Designing a minibinder against a BrnT family toxin

The target, a BrnT family toxin from Pseudomonadota: MEIDYDPAKNAKNLRERGLSFDSVVDFDFSTAMFVIDTRREYGEVRWRALGQLHGRLHALVFTQTPVGVRVISFRKANRREVQRYEQATQP

The starting binder, 94 residues long: DKEEEIEKAYKKFKRYIKRAFKNIFGKDVDDKKVNKAMKKLKKAEDPEEAKEVVRELLEEHGIPADNEELGPQYRLFELLFVFEWKKYKKVLKQ

Computed backbone of the complex, before any changes:
């Protein structure tokens, strides 16, 4: 899987959040929750995923490429998102 | 040792298929159909063969390739599936 992104956005995310978009390679897509992001007209399908990275839930926004994903946004999940994920994965 | 690694990779890939199918399509995958798919995937040599196995598995669950409403979900599942299949094949080819 190839990870693509805008280098300027990655640099900003790394500076402001200490989180490189390159780390999406370790994001656990297998247990992630997915929804299509319909908040704006993007001209392309954008996915919103809640999934684990190194034992901490993260929120990933991405588009699909032929060979991987293009990262739009990547950050730690907030409390409301954690609660949503836990409710959806409750036995 | 090598046989153990292969068995771990098989179980990991099979678990992935079941979890990803439920997470993306919201329903359980048929275990017998997954087992049939796994036999074909062991023999598959390139991504196009793996994609054909995906098409067959999804069609057997009422998700044909031309479903407009599920197009994005189909493409996402296919992408992630091929990515995980490549990891599985890499272990087999060591």
């Amino acid at each position: 899987m190839e990870i693509d992104y805008d280098p300027a956005k990655n640099a900003k995310n790394l500076r402001e959040r200490g989180l490189s978009f390159d780390s999406v390679v370790d994001f656990d897509f297998s247990t992630a929750m997915f929804v299509i992001d319909t908040r704006r007209e993007y001209g392309e399908v954008r996915w919103r995923a809640l999934g684990q990275l190194h034992g901490r839930l993260h929120a990933l926004v991405f588009t699909q490429t032929p060979v991987g994903v293009r990262v739009i946004s990547f950050r730690k999940a907030n409390r409301r998102e954690v609660q949503r994920y836990e409710q959806a994965t409750q036995p | 040792d090598k046989e153990e690694e292969i068995e771990k990779a098989y179980k990991k890939f099979k678990r992935y298929i079941k979890r990803a199918f439920k997470n993306i399509f919201g329903k359980d995958v048929d275990d017998k159909k997954v087992n049939k798919a796994m036999k074909k995937l062991k023999k598959a040599e390139d991504p196009e063969e793996a994609k054909e196995v995906v098409r067959e598995l999804l069609e057997e669950h009422g998700i044909p390739a031309d479903n407009e409403e599920l197009g994005p979900q189909y493409r996402l599942f296919e992408l992630l599936f091929v990515f995980e299949w490549k990891k599985y094949k890499k272990v087999l080819k060591q």

The site spans target strands carrying Phe34, Trp47, Phe62 and Gln64, along with nearby loops that include Phe29, Ser30 and Gly68. The binder meets it with helices 1 and 4. All structures and binding outcomes here are computational estimates, and none has been measured. Each step makes substitutions in the reference, the best binder so far.

1. What does Gln73Ala + Leu76Ile do in helix 4? Prediction: it is strongly deleterious, and no reliable complex emerges. Gln73 had rested on the target's Trp47, and Leu76 on its Phe34, Trp47 and Phe62. Shortening one side chain and moving the branch point of the other may spoil the fit against these rings.

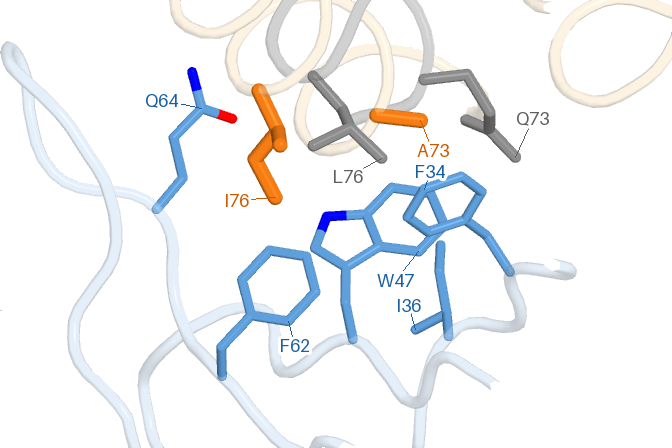
Leu76Ile and Gln73Ala laid onto the earlier pose near target Phe34, Trp47 and Phe62, with old side chains gray, new ones orange and target residues blue. Only one of the repeated predictions is pictured each time, with dashes for its possible hydrogen bonds; a bond that most other predictions lack is treated as absent in the text.

2. How does Tyr16Phe + Arg75Glu fare? Prediction: the variant binds worse. Position 16, in helix 1, still touches the target's Ser30, and the backbone of 75, in helix 4, still hydrogen-bonds to its Gln64. These unchanged contacts leave the decline unexplained.

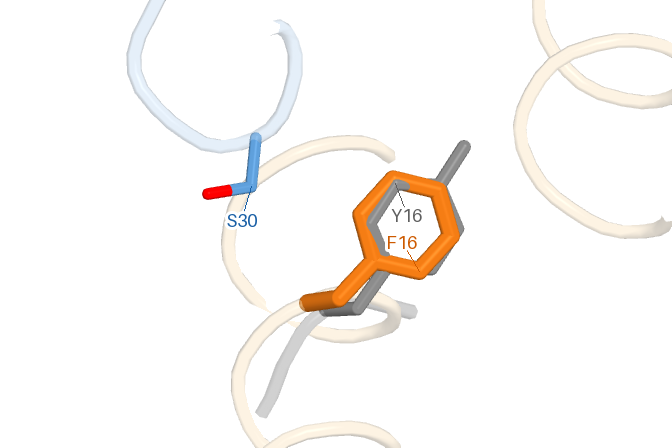
Tyr16Phe beside target Ser30.

3. What if the pair is Arg75Glu + Glu78Leu? Prediction: it comes out behind. The backbone bond to target Gln64 persists, and position 78 makes no lasting contact before or after. The charge reversal at 75, shared with step 2, is a suspect, though it is not tested alone.

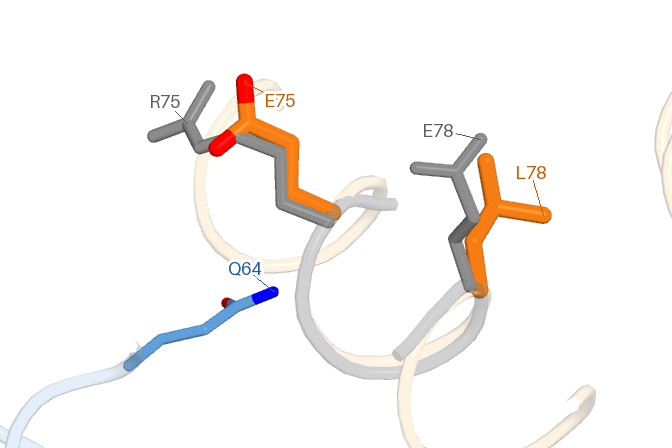
Arg75Glu and Glu78Leu near target Gln64.

4. What follows from Arg19Gly + Leu79Gly + Phe83Tyr? Prediction: binding is far worse, with no dependable pose. Arg19 had lain against the target's Thr31, Leu79 against its Gln64 and Gly68, and Phe83 against its Met1. The glycines remove two contacting side chains and may loosen both helices, while the tyrosine's part is unknown.

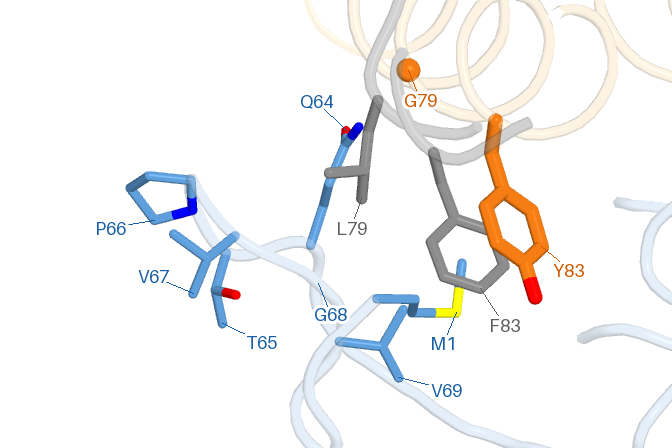
Leu79Gly and Phe83Tyr near target Met1, Gln64 and Gly68.

5. What about Arg19Leu + Leu80Tyr? Prediction: the pair is very harmful, leaving the binder's placement uncertain. Leu80 had nestled against the target's Phe29 and Phe34, where a larger ring with a polar hydroxyl may fit poorly. Replacing Arg19 beside target Thr31 could also contribute.

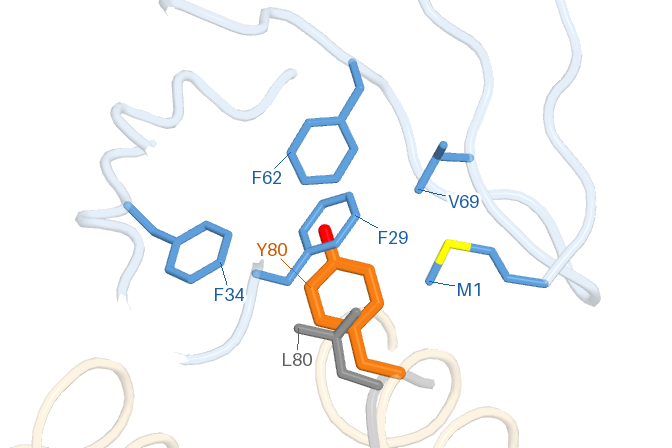
Leu80Tyr laid onto the earlier pose near target Phe29, Phe34 and Phe62.

6. How does helix 4 respond to Leu76Phe + Leu79Ser? Prediction: the variant falls far behind and cannot be placed with confidence. Phenylalanine may crowd the target's Phe34, Trp47 and Phe62, while serine offers little surface to cover its Gln64 and Gly68.

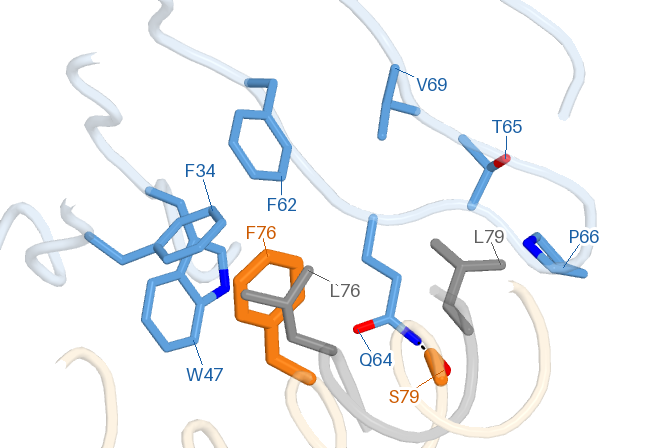
Leu76Phe and Leu79Ser near target Phe34, Trp47, Phe62 and Gln64.

7. What is the effect of Arg15Thr + Ala20Phe + Lys36Glu? Prediction: it is beneficial, and this becomes the reference. In helix 1, Ala20 only grazed the target's Ser30, whereas Phe20 settles against it. The added surface is a plausible cause, since positions 15 and 36 make no persistent target contact, but the three are not separated.

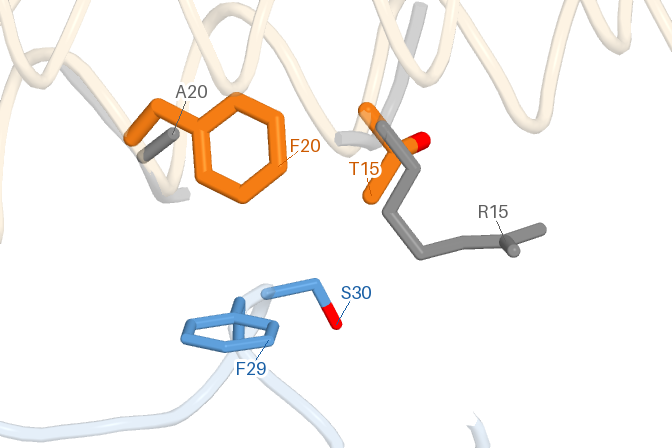
Ala20Phe and Arg15Thr near target Phe29 and Ser30.

8. What happens with Asn23Gln + Arg55Lys? Prediction: the binder does worse. Asn23, in helix 1, hydrogen-bonded to the target backbone at Ser30 and Ala32, while the longer glutamine merely brushes target Ala32, Met33 and Phe34. Position 55, in helix 3, has no stable contact, so the lost bonds are the likelier cause.

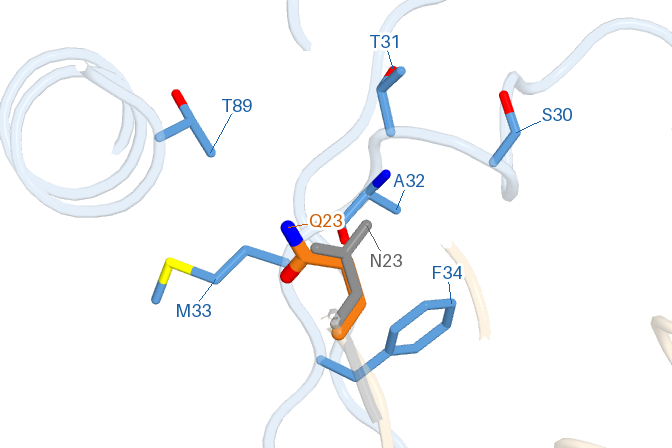
Asn23Gln near target Ser30, Ala32, Met33 and Phe34.

9. Where does Tyr16Phe + Ile24Gln lead? Prediction: it comes out ahead, and both substitutions are carried forward. Ile24 simply leaned on the target's Phe34, but Gln24 hydrogen-bonds to that residue's backbone and reaches target Trp47. An amide can satisfy exposed strand backbone as a hydrocarbon cannot, which may explain the gain, since Phe16 just keeps the contact with target Ser30. Nearby, Phe20 moves from target Ser30 to Phe34, and Asn23 loses its bond to target Ala32. The target's Asp28 gains a salt bridge from Lys12, but also a like-charged neighbour in Glu84.

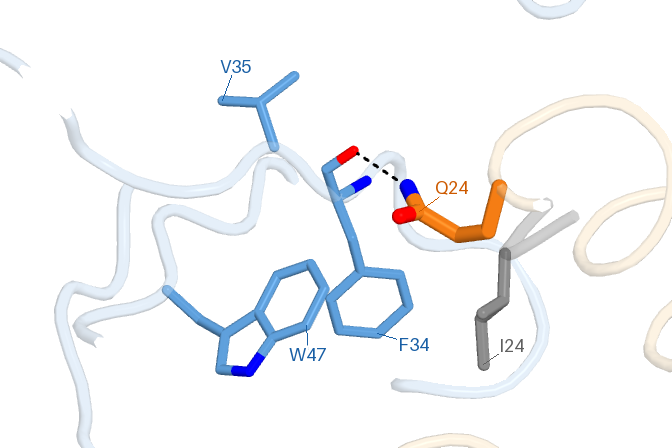
Ile24Gln near target Phe34, Val35 and Trp47.

10. What does Arg19Leu + Leu79Glu + Phe83Val bring? Prediction: it is deleterious. Glu79 adds hydrogen bonds to the target's Gln64 and the backbone of its Gly68, but neither it nor Val83 retains contact with target Val67. Position 19 loses its light target contacts, and the Lys12 salt bridge disappears. The new bonds apparently cannot repay these losses.

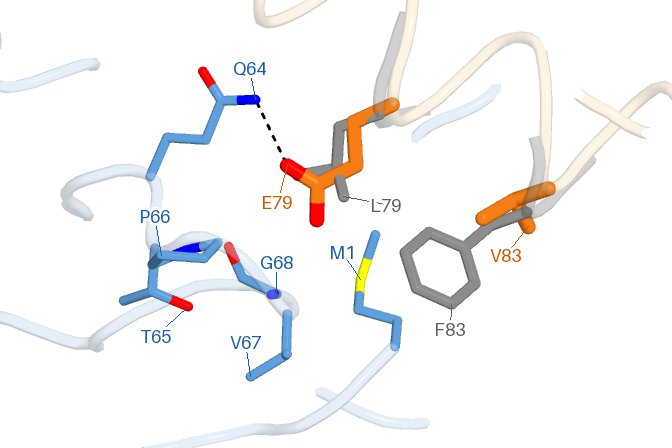
Leu79Glu and Phe83Val near target Met1, Gln64, Val67 and Gly68.

11. How does Gln24Leu + Phe83Leu compare? Prediction: it binds much worse. Leu24 touches the target's Phe34 but cannot hydrogen-bond to its backbone, and no longer reaches target Trp47. Leu83 keeps target Met1 but loses Val67. Together with step 9, this suggests that the amide at 24 matters.

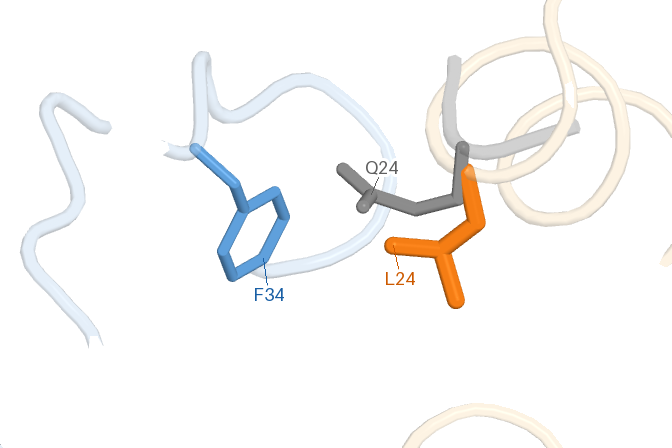
Gln24Leu beside target Phe34, with the old binder laid onto the new pose.

12. And Leu76Asn + Glu84Arg, both in helix 4? Prediction: the pair is severely harmful, yielding no trustworthy pose. Arginine might relieve repulsion from the target's Asp28, but asparagine puts a polar group where leucine met target Phe34, Trp47 and Phe62. Position 76 probably needs both leucine's shape and its hydrophobicity, although every replacement came with another substitution.

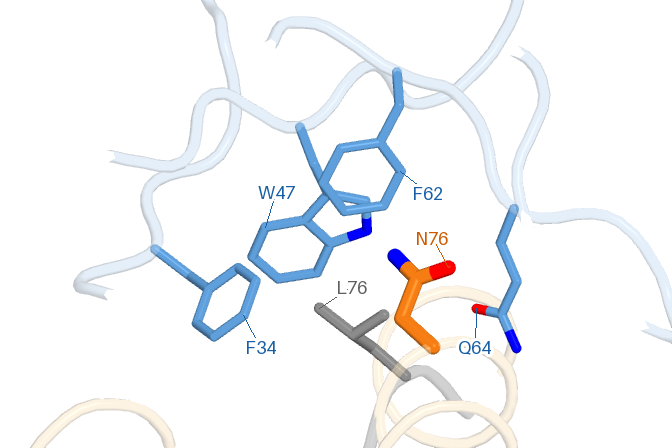
Leu76Asn laid onto the earlier pose near target Phe34, Trp47, Phe62 and Gln64.

13. What comes of Glu3Arg + Asn23Gln in helix 1? Prediction: it is helpful, giving a new reference. Asn23 had by now lost any regular contact, whereas Gln23 lies against the target's Met33 and hydrogen-bonds to the backbone of its Phe34. Position 3 has no steady partner either way. Unlike in step 8, glutamine sacrifices no bonds and makes one, so its value seems to depend on its neighbours.

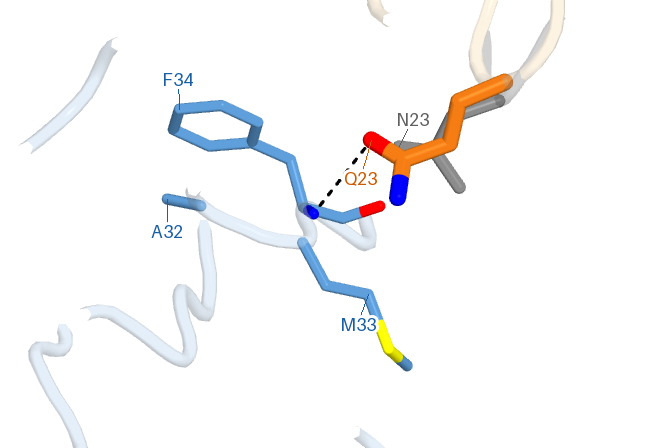
Asn23Gln near target Ala32, Met33 and Phe34.

14. What results from Gln23Glu + Leu79Val? Prediction: binding is much worse. Glu23 gives up the target's Met33 and the Phe34 backbone bond, only skimming its Ala32, perhaps because a carboxylate cannot donate a hydrogen bond. The shorter Val79 keeps target Gly68 but loses Gln64, as does the backbone of Arg75. Phe83 newly touches target Phe29, evidently without compensating.

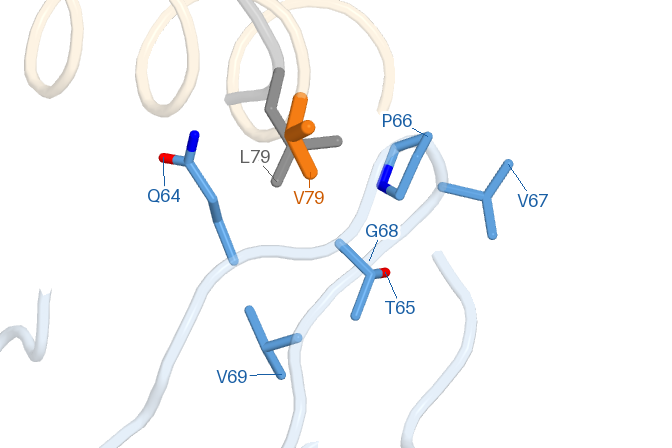
Leu79Val near target Gln64, Val67 and Gly68.

15. How does Arg19Gln + Leu80Phe + Glu84Asp turn out? Prediction: it comes out behind. Phe80 adds the target's Met1 and Phe62 to its partners, and Asp84 hydrogen-bonds to target Ser30. However, Gln19 lacks arginine's bond to the backbone of target Thr31, and Pro72 slips off target Ile36. The larger ring may displace helix 4, though the cause is not isolated.

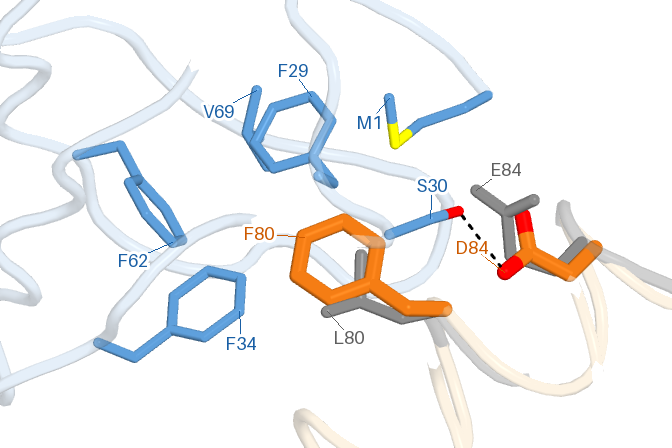
Leu80Phe and Glu84Asp near target Met1, Phe29, Ser30, Phe34 and Phe62.

16. What does Phe20Ala + Asp46Ser + Arg75Glu do? Prediction: it is strongly deleterious. Ala20 no longer reaches the target's Phe34. Gln24 loses its backbone bond there, the Lys12 salt bridge breaks, and Pro72 leaves target Ile36, although Gln23 gains a bond to target Ala32. Loop position 46 has no lasting contact, and Glu75 keeps the backbone bond to target Gln64. Phe20 may brace the surrounding contacts, but Arg75Glu could share the blame.

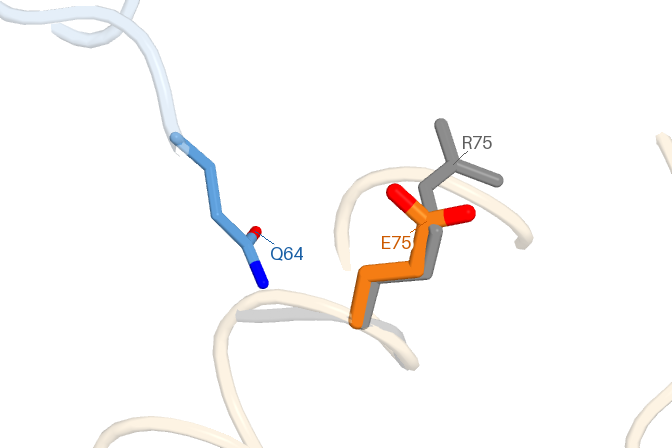
Arg75Glu beside target Gln64.

17. What is the outcome of Lys14Arg + Val91Ala? Prediction: it is neutral, and the reference stays. Neither position, in helices 1 and 4 respectively, holds a contact with the target. Arg19 stops resting against target Thr31, at no clear cost.

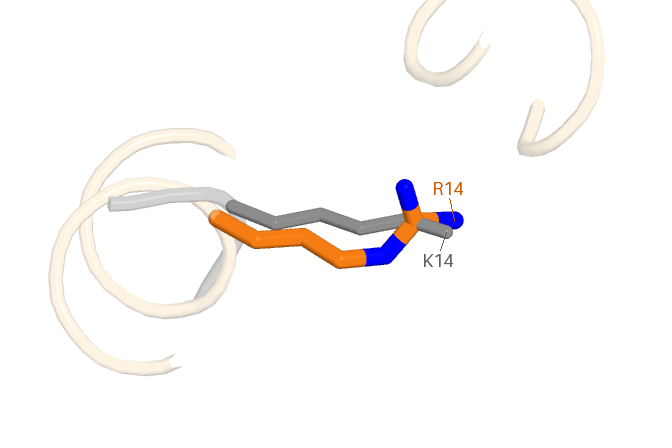
Lys14Arg, with no target residue close enough to be drawn.

The best design overall comes from step 13 and carries Glu3Arg + Arg15Thr + Tyr16Phe + Ala20Phe + Asn23Gln + Ile24Gln + Lys36Glu. It is predicted to bind far better than the starting binder, with a confidently modelled interface.

Its sequence: DKREEIEKAYKKFKTFIKRFFKQQFGKDVDDKKVNEAMKKLKKAEDPEEAKEVVRELLEEHGIPADNEELGPQYRLFELLFVFEWKKYKKVLKQ

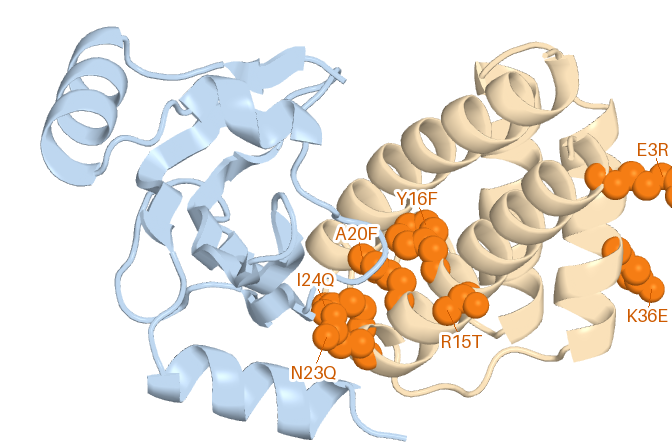
The final complex, with the target pale blue, the binder pale orange and side chains that differ from the start as orange spheres.

For this target, the predictions favor a closely fitted, largely hydrophobic helix 4. Leu76 meets the target's Phe34, Trp47 and Phe62, Leu80 its Phe29 and Phe34, Leu79 its Gln64 and Gly68, and Phe83 its Met1. Pro72 and Gln73 extend this face over target Ile36, Val45 and Trp47. On helix 1, they favor an aromatic ring at 20 against target Phe34, with glutamines at both 23 and 24 bonding to that residue's backbone. Arg19 bonds to the backbone of target Thr31, and Lys12 pairs with target Asp28.

The predictions argue against replacing the leucines at 76, 79 and 80, shrinking Phe20 or Phe83, placing glutamate at 23 or 75, and putting a purely hydrophobic side chain at 24. Because substitutions always came in groups, these preferences are inferences, best supported where several steps agree.